User: The target is 2,4-dihydroxyhept-2-ene-1,7-dioic acid aldolase.

Target sequence: MTTQTLTATSIANIRTEKARGYLIQLCKHFAHKIDATFADNKGRIAFGAGVCELNAEDENILIAQVSTANETQLTTLEDVVERHLKRFALKEELSVQWVRD

Starting nanobody, numbered sequentially along the chain: EVQLVESGGGLVQAGESLRLSCAASGSLGSLYVMGWYRQPPGKQREGVAAITSMGTTFYAESVKGRFAISKANAKNTVYLQMNSLRPEDTAVYYCKVLNVGGLYWGQGTQVTVSS

Backbone model:
């Protein structure tokens, strides 16, 4: 069965004791170039190719959701988010596993 | 495990309105995407509208301005308000949810728009 999707979306749970810190750091990193904001334990980064929404309400889990127009752009944004988080995580190795549509 | 129950389908005349509901049982978690897809007779299933847990919405161009997706957070329910219906909107409408647990589909509800 072939399904033509409206958006391509993926979600990752990232276990870390620094969930809020990475959320803030990721949003601040992109804020100088694009619309990236955070409040409390939620973040949103409006990439040109799509959107990344972040949640750190659980202090030990960073949840990232990426939504784009197609799977090629989805792969690109997943990689962008993952690479930046792993670069920020100087003293730990983050496991990022994306659950896709 | 998430289970999805659609309601609100039926037979209507062109120009009329319908409101579809999709109630999710089980835990959706803090981030998810819920939305509506449709399969017209003899065609591929296509996306109609979607809404994220944080309220970001997406629409297919063919329904933009006529359909509105919304959600009721307290009920884990997503609505699709379908206005100015046309015969080409005739399809089985499916609810879909993606969360950290996976991808879930409803069984579908028939919408038939007669001219």
């Amino acid at each position: 069965m072939t399904t033509q999707t409206l958006t391509a979306t993926s979600i990752a749970n990232i276990r870390t004791e620094k969930a809020r810190g990475y959320l803030i750091q990721l949003c601040k990193h992109f804020a100088h170039k694009i619309d990236a904001t955070f409040a409390d334990n939620k973040g949103r980064i409006a990439f040109g190719a799509g959107v990344c929404e972040l949640n750190a309400e659980d202090e030990n889990i960073l949840i990232a959701q990426v939504s784009t127009a197609n799977e090629t752009q989805l792969t690109t944004l997943e990689d962008v988010v993952e690479r930046h988080l792993k670069r920020f995580a100087l003293k730990e190795e983050l496991s990022v596993q994306w659950v896709r549509d | 495990e998430v289970q999805l129950v659609e309601s609100g389908g039926g037979l209507v005349q062109a120009g009329e309105s319908l409101r579809l509901s999709c109630a999710a049982s089980g835990s959706l978690g803090s981030l998810y995407v819920m939305g509506w897809y449709r399969q017209p007779p003899g065609k591929q299933r296509e996306g109609v509208a979607a809404i994220t847990s944080m309220g970001t919405t997406f629409y297919a161009e063919s329904v933009k301005g006529r359909f509105a997706i919304s959600k009721a957070n307290a009920k884990n329910t997503v609505y699709l308000q379908m206005n100015s219906l046309r015969p080409e909107d005739t399809a089985v409408y499916y609810c879909k949810v993606l969360n950290v647990g996976g991808l879930y589909w409803g069984q579908g509800t028939q919408v038939t728009v007669s001219s």

Advisor: The structures and binding changes all come from a computational model assessing predicted interfaces, not from measurements.

User: I'm worried that L to Y at position 31 of the binder might wreck binding. Should I be?

Advisor: Yes, binding is predicted to worsen. In CDR1, L31 rests against the target's N55, I63 and A64. With tyrosine, the model cannot place the binder reliably, perhaps because the ring is too bulky. The starting design remains the incumbent.

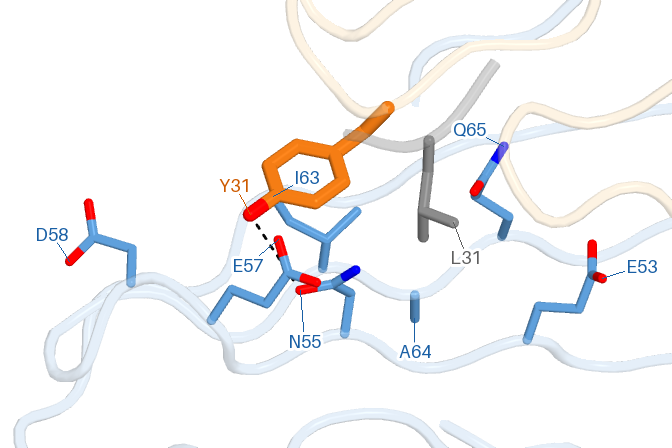
L to Y at position 31, with the old side chain gray, the new one orange and target residues, including N55, I63 and A64, blue. In every panel, a dashed line is a polar contact in that particular model; some don't hold up in repeat predictions, and the text doesn't count them.

User: Identify the impact of L to F at position 98 on binding strength.

Advisor: Predicted binding strength increases greatly, making this candidate the incumbent. In CDR3, leucine touches the target's T9, R100 and D101. Phenylalanine keeps these and adds S10 and I11, suggesting that its broad ring covers the surface better. Elsewhere, binder S53 and the M54 backbone gain hydrogen bonds to target E53 while binder T56 loses its own, and M54 reaches target R44.

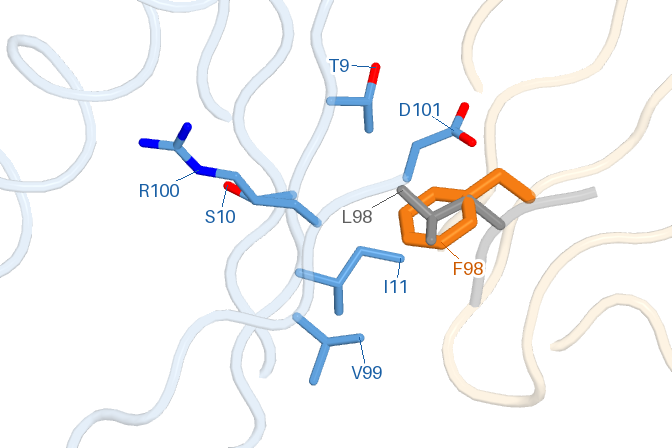
L to F at position 98, with target T9, S10, I11, R100 and D101.

User: Does S to R at position 53 favour or disfavour binding?

Advisor: It strongly disfavours binding in the model. S53, in CDR2, hydrogen-bonds to target E53. Arginine could in principle pair with that acid, yet no dependable complex emerges, so the long side chain may not fit. The incumbent keeps serine.

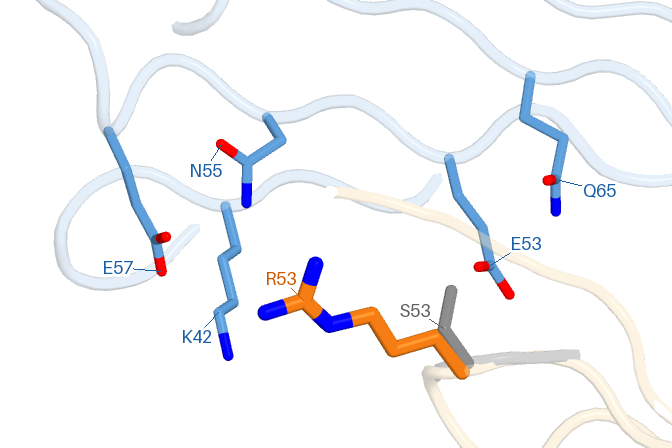
S to R at position 53, overlaid on the earlier pose near target K42, E53 and N55.

User: Should I worry about Y to R at position 32?

Advisor: Yes, binding is expected to weaken. Y32, in CDR1, has a backbone hydrogen bond with target Q65. With arginine, the binder sits differently and this residue finds no lasting contact. A side chain can evidently matter even where the bond involves the backbone. The incumbent stands.

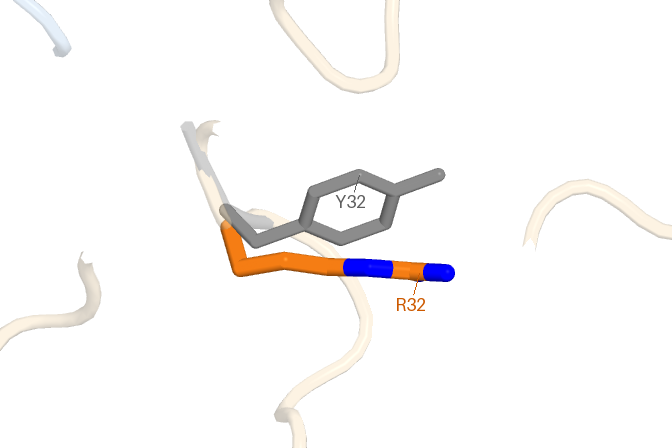
Y to R at position 32, with the old binder overlaid on the new pose and no target residue near enough to draw.

User: What is the impact of M to K at position 54 together with V to Q at position 100?

Advisor: Predicted binding strength falls sharply. In CDR2, M54 lies against target G43, R44 and E53, while V100 in CDR3 touches target I11. The candidate has no reliable placement. Putting polar groups at these nonpolar contacts may be the cause, but neither mutation can be blamed individually. Both are dropped.

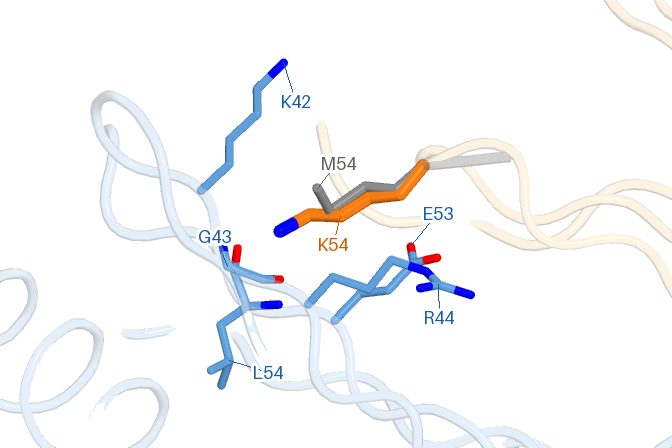
M to K at position 54, overlaid on the earlier pose beside target G43, R44 and E53.

User: Comment on whether M to F at position 54 favours binding.

Advisor: It disfavours predicted binding, so methionine stays. The ring keeps contact with target G43, R44 and E53 and adds K42, but the backbone hydrogen bond to E53 disappears, and binder T56 leaves target V51. A rigid ring may nudge the loop out of position.

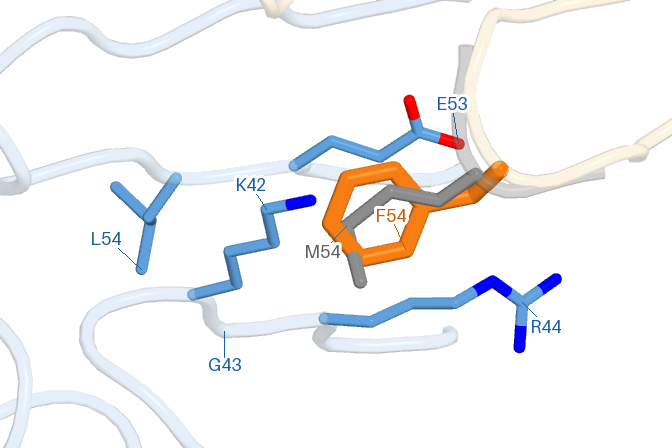
M to F at position 54, with target K42, G43, R44 and E53.

User: Could T to A at position 52 wreck binding?

Advisor: No, it seems to leave predicted binding about the same. T52, in CDR2, hydrogen-bonds to target E53, which alanine only grazes, and binder S30 also loses touch with target N55. That hydrogen bond may be worth little more than the bonds to water it replaces. With no clear gain, the incumbent keeps threonine.

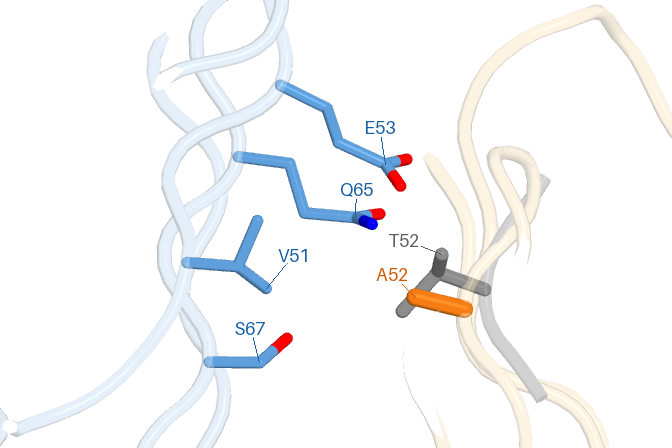
T to A at position 52, with target V51, E53, Q65 and S67.

User: Identify the effect of F to R at position 98.

Advisor: Computed binding strength decreases. Arginine forms a salt bridge with target D101 and a hydrogen bond to the V99 backbone, but gives up the ring's contacts with T9, S10, I11 and R100. The polar links apparently cannot replace that broad packing, even with new framework contacts at target M1 and T68. F98 stays.

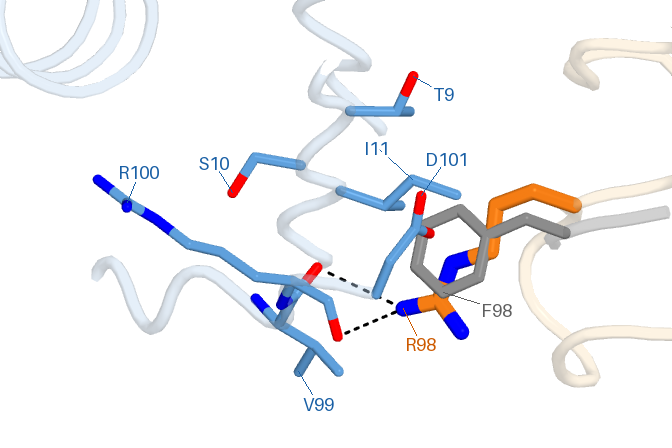
F to R at position 98, with target T9, I11, V99 and D101.

User: Is binding favoured by S to P at position 30 plus F to L at position 98?

Advisor: It is heavily disfavoured in the prediction, and the incumbent holds. In CDR1, proline keeps serine's contact with target N55 and adds I63. Leucine, however, loses target S10 and I11, and binder M54 leaves target G43 and R44. The earlier comparison of leucine and phenylalanine alone makes position 98 the likelier cause.

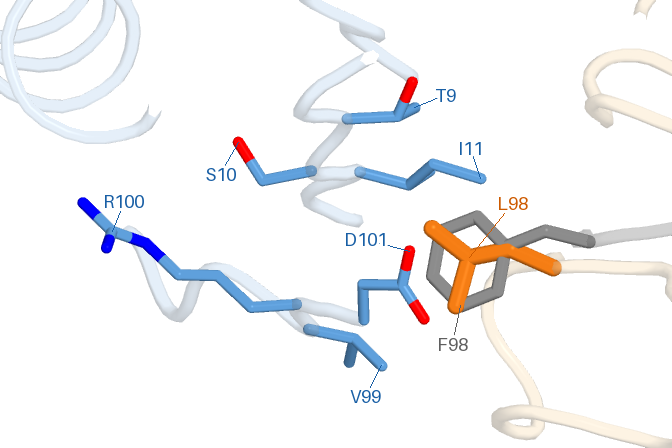
F to L at position 98, with target T9, S10, I11, R100 and D101.

User: I'm worried about S to P at position 30 with Y to N at position 32. Should I be?

Advisor: No, the pair is predicted to enhance binding, and this candidate becomes the incumbent. P30 again touches target I63 as well as N55, and N32 preserves the backbone hydrogen bond to target Q65. Binder S53 loses its hydrogen bond to target E53. Proline may steady the loop while adding nonpolar contact, but neither mutation is tested alone, so the credit belongs to the pair.

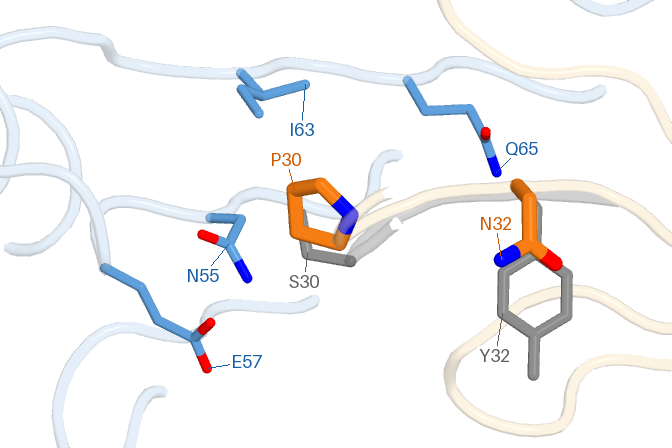
S to P at position 30 and Y to N at position 32, with target N55, I63 and Q65.

User: What does S to M at position 53 do to binding strength?

Advisor: Modelled binding strength drops steeply. Serine now only brushes target E53, yet methionine leaves the binder without a convincing placement. Since both charged arginine and nonpolar methionine fare badly, small size probably matters here. S53 is retained.

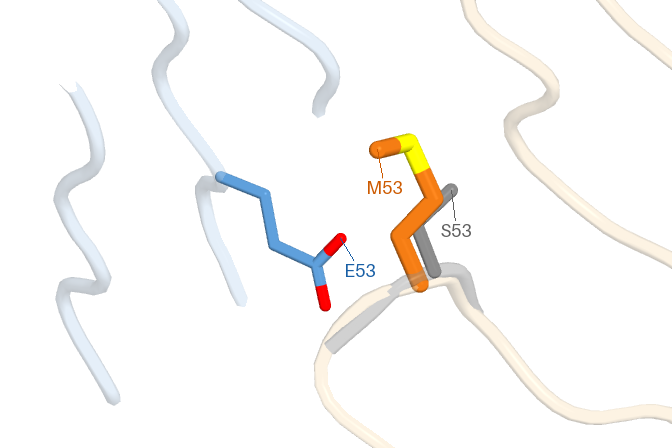
S to M at position 53, overlaid on the earlier pose beside target E53.

User: Comment on M to L at position 54.

Advisor: It disfavours binding in the model, so the incumbent is unchanged. Leucine keeps target R44 and E53, including the backbone hydrogen bond, but misses G43. Taken with the phenylalanine result, this suggests that methionine's flexible, unbranched shape matters beyond its hydrophobicity.

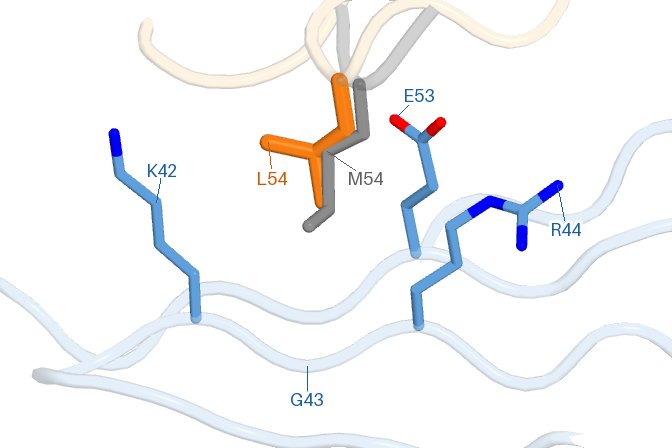
M to L at position 54, with target K42, G43, R44 and E53.

User: Should I be concerned about L to I at position 31 with N to D at position 99?

Advisor: Yes, predicted binding is much worse. L31 nestles among target E53, L54, N55, I63 and Q65, while N99 in CDR3 hardly reaches target I11. With both mutations, no trustworthy arrangement appears. Either the altered branching or the new negative charge could be responsible, and neither is kept.

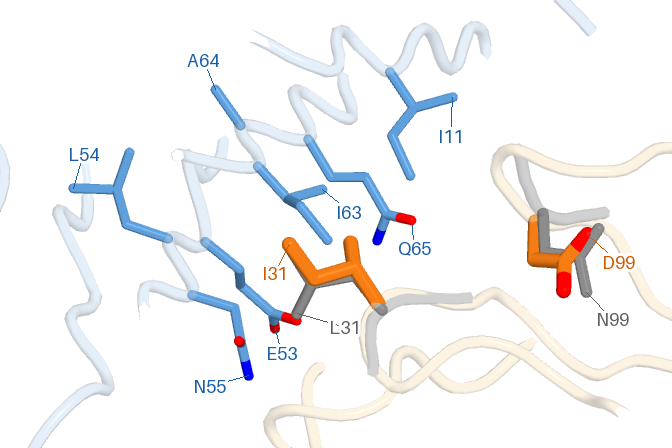
L to I at position 31 and N to D at position 99, overlaid on the earlier pose near target I11, N55, I63 and Q65.

User: Identify the impact of V to I at position 33.

Advisor: Predicted binding strength increases, and this candidate is the new incumbent. Both side chains touch target T9 from CDR1, while binder L31 gains contact with target A64. The extra carbon may improve the fit and settle the loop, though the contacts at position 33 alone do not explain the gain.

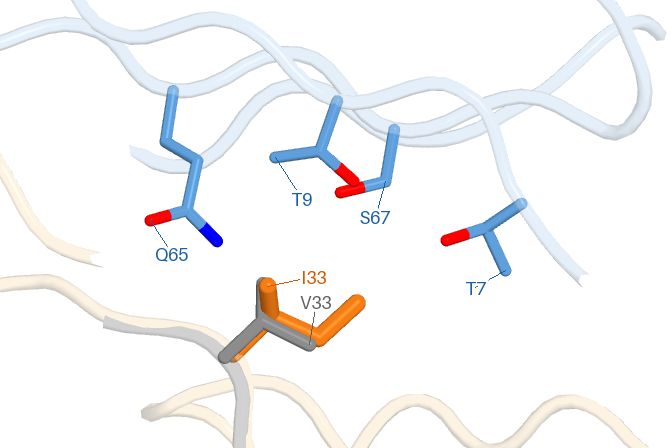
V to I at position 33, with target T7, T9, Q65 and S67.

User: Does L to P at position 31 favour or disfavour binding?

Advisor: It is predicted to disfavour binding severely. Leucine spans target E53 to N55 and I63 to Q65, whereas the proline candidate cannot be positioned with confidence. Proline has less reach and restricts the backbone, either of which could spoil that fit. L31 stays.

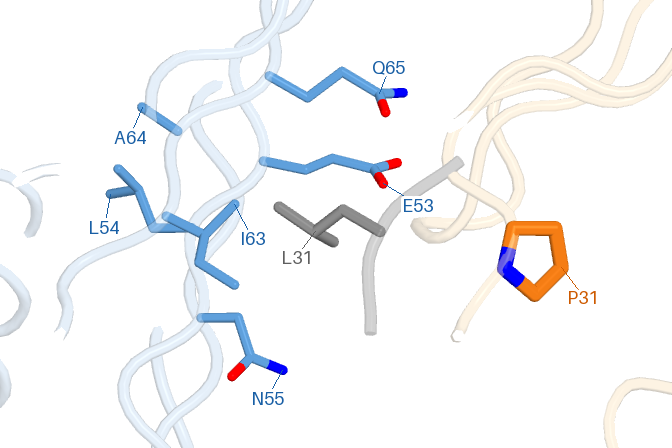
L to P at position 31, overlaid on the earlier pose with target E53 to N55 and I63 to Q65.

User: Might I to M at position 33 with F to V at position 98 damage binding?

Advisor: Yes, binding is expected to worsen greatly. Methionine keeps target T9 and adds T7, but valine retains only T9 and D101, losing I11, V99 and R100. Losing the ring is a plausible cause, given the other candidates at position 98, although methionine's share is unknown. The incumbent stands.

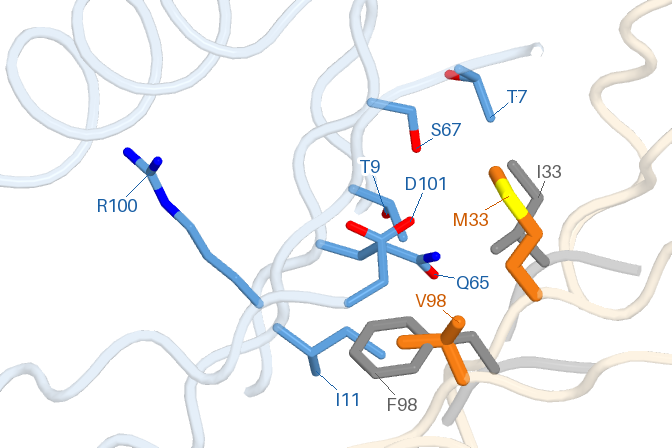
I to M at position 33 and F to V at position 98, with target T7, T9, I11, R100 and D101.

User: Which design comes out best, and what does this target want from a binder?

Advisor: The best carries S to P at position 30, Y to N at position 32, V to I at position 33 and L to F at position 98. Its predicted binding is far better than the starting design's, with a confidently modelled interface.

Final sequence: EVQLVESGGGLVQAGESLRLSCAASGSLGPLNIMGWYRQPPGKQREGVAAITSMGTTFYAESVKGRFAISKANAKNTVYLQMNSLRPEDTAVYYCKVFNVGGLYWGQGTQVTVSS

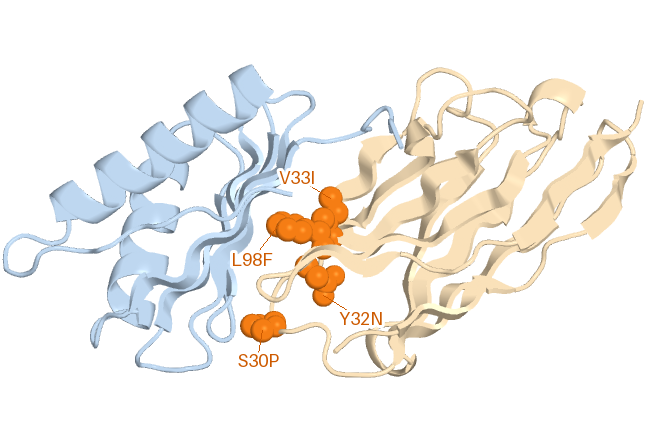
The final complex, with the target pale blue, the binder pale orange and side chains that differ from the start as orange spheres.

The predictions favour closely fitting nonpolar side chains against the target's strands: an aromatic ring at binder position 98 over target T9, I11 and the chain's end, leucine at 31 across the N55 and I63 patch, isoleucine at 33 on T9, and flexible methionine at 54 by G43, R44 and E53. They also favour binder P30 and N32 together, and a small serine at 53.

The modelled interface also keeps binder K96 in a salt bridge with target D101, framework R45 and G47 bonded backbone to backbone with target Q4, and framework F58 against target L6, T7 and S67, though no candidate tests these positions.

The predictions argue against long side chains at 53, arginine at 32, and replacing L31, M54 or F98. An added salt bridge or contact is not enough when it costs the fit already there.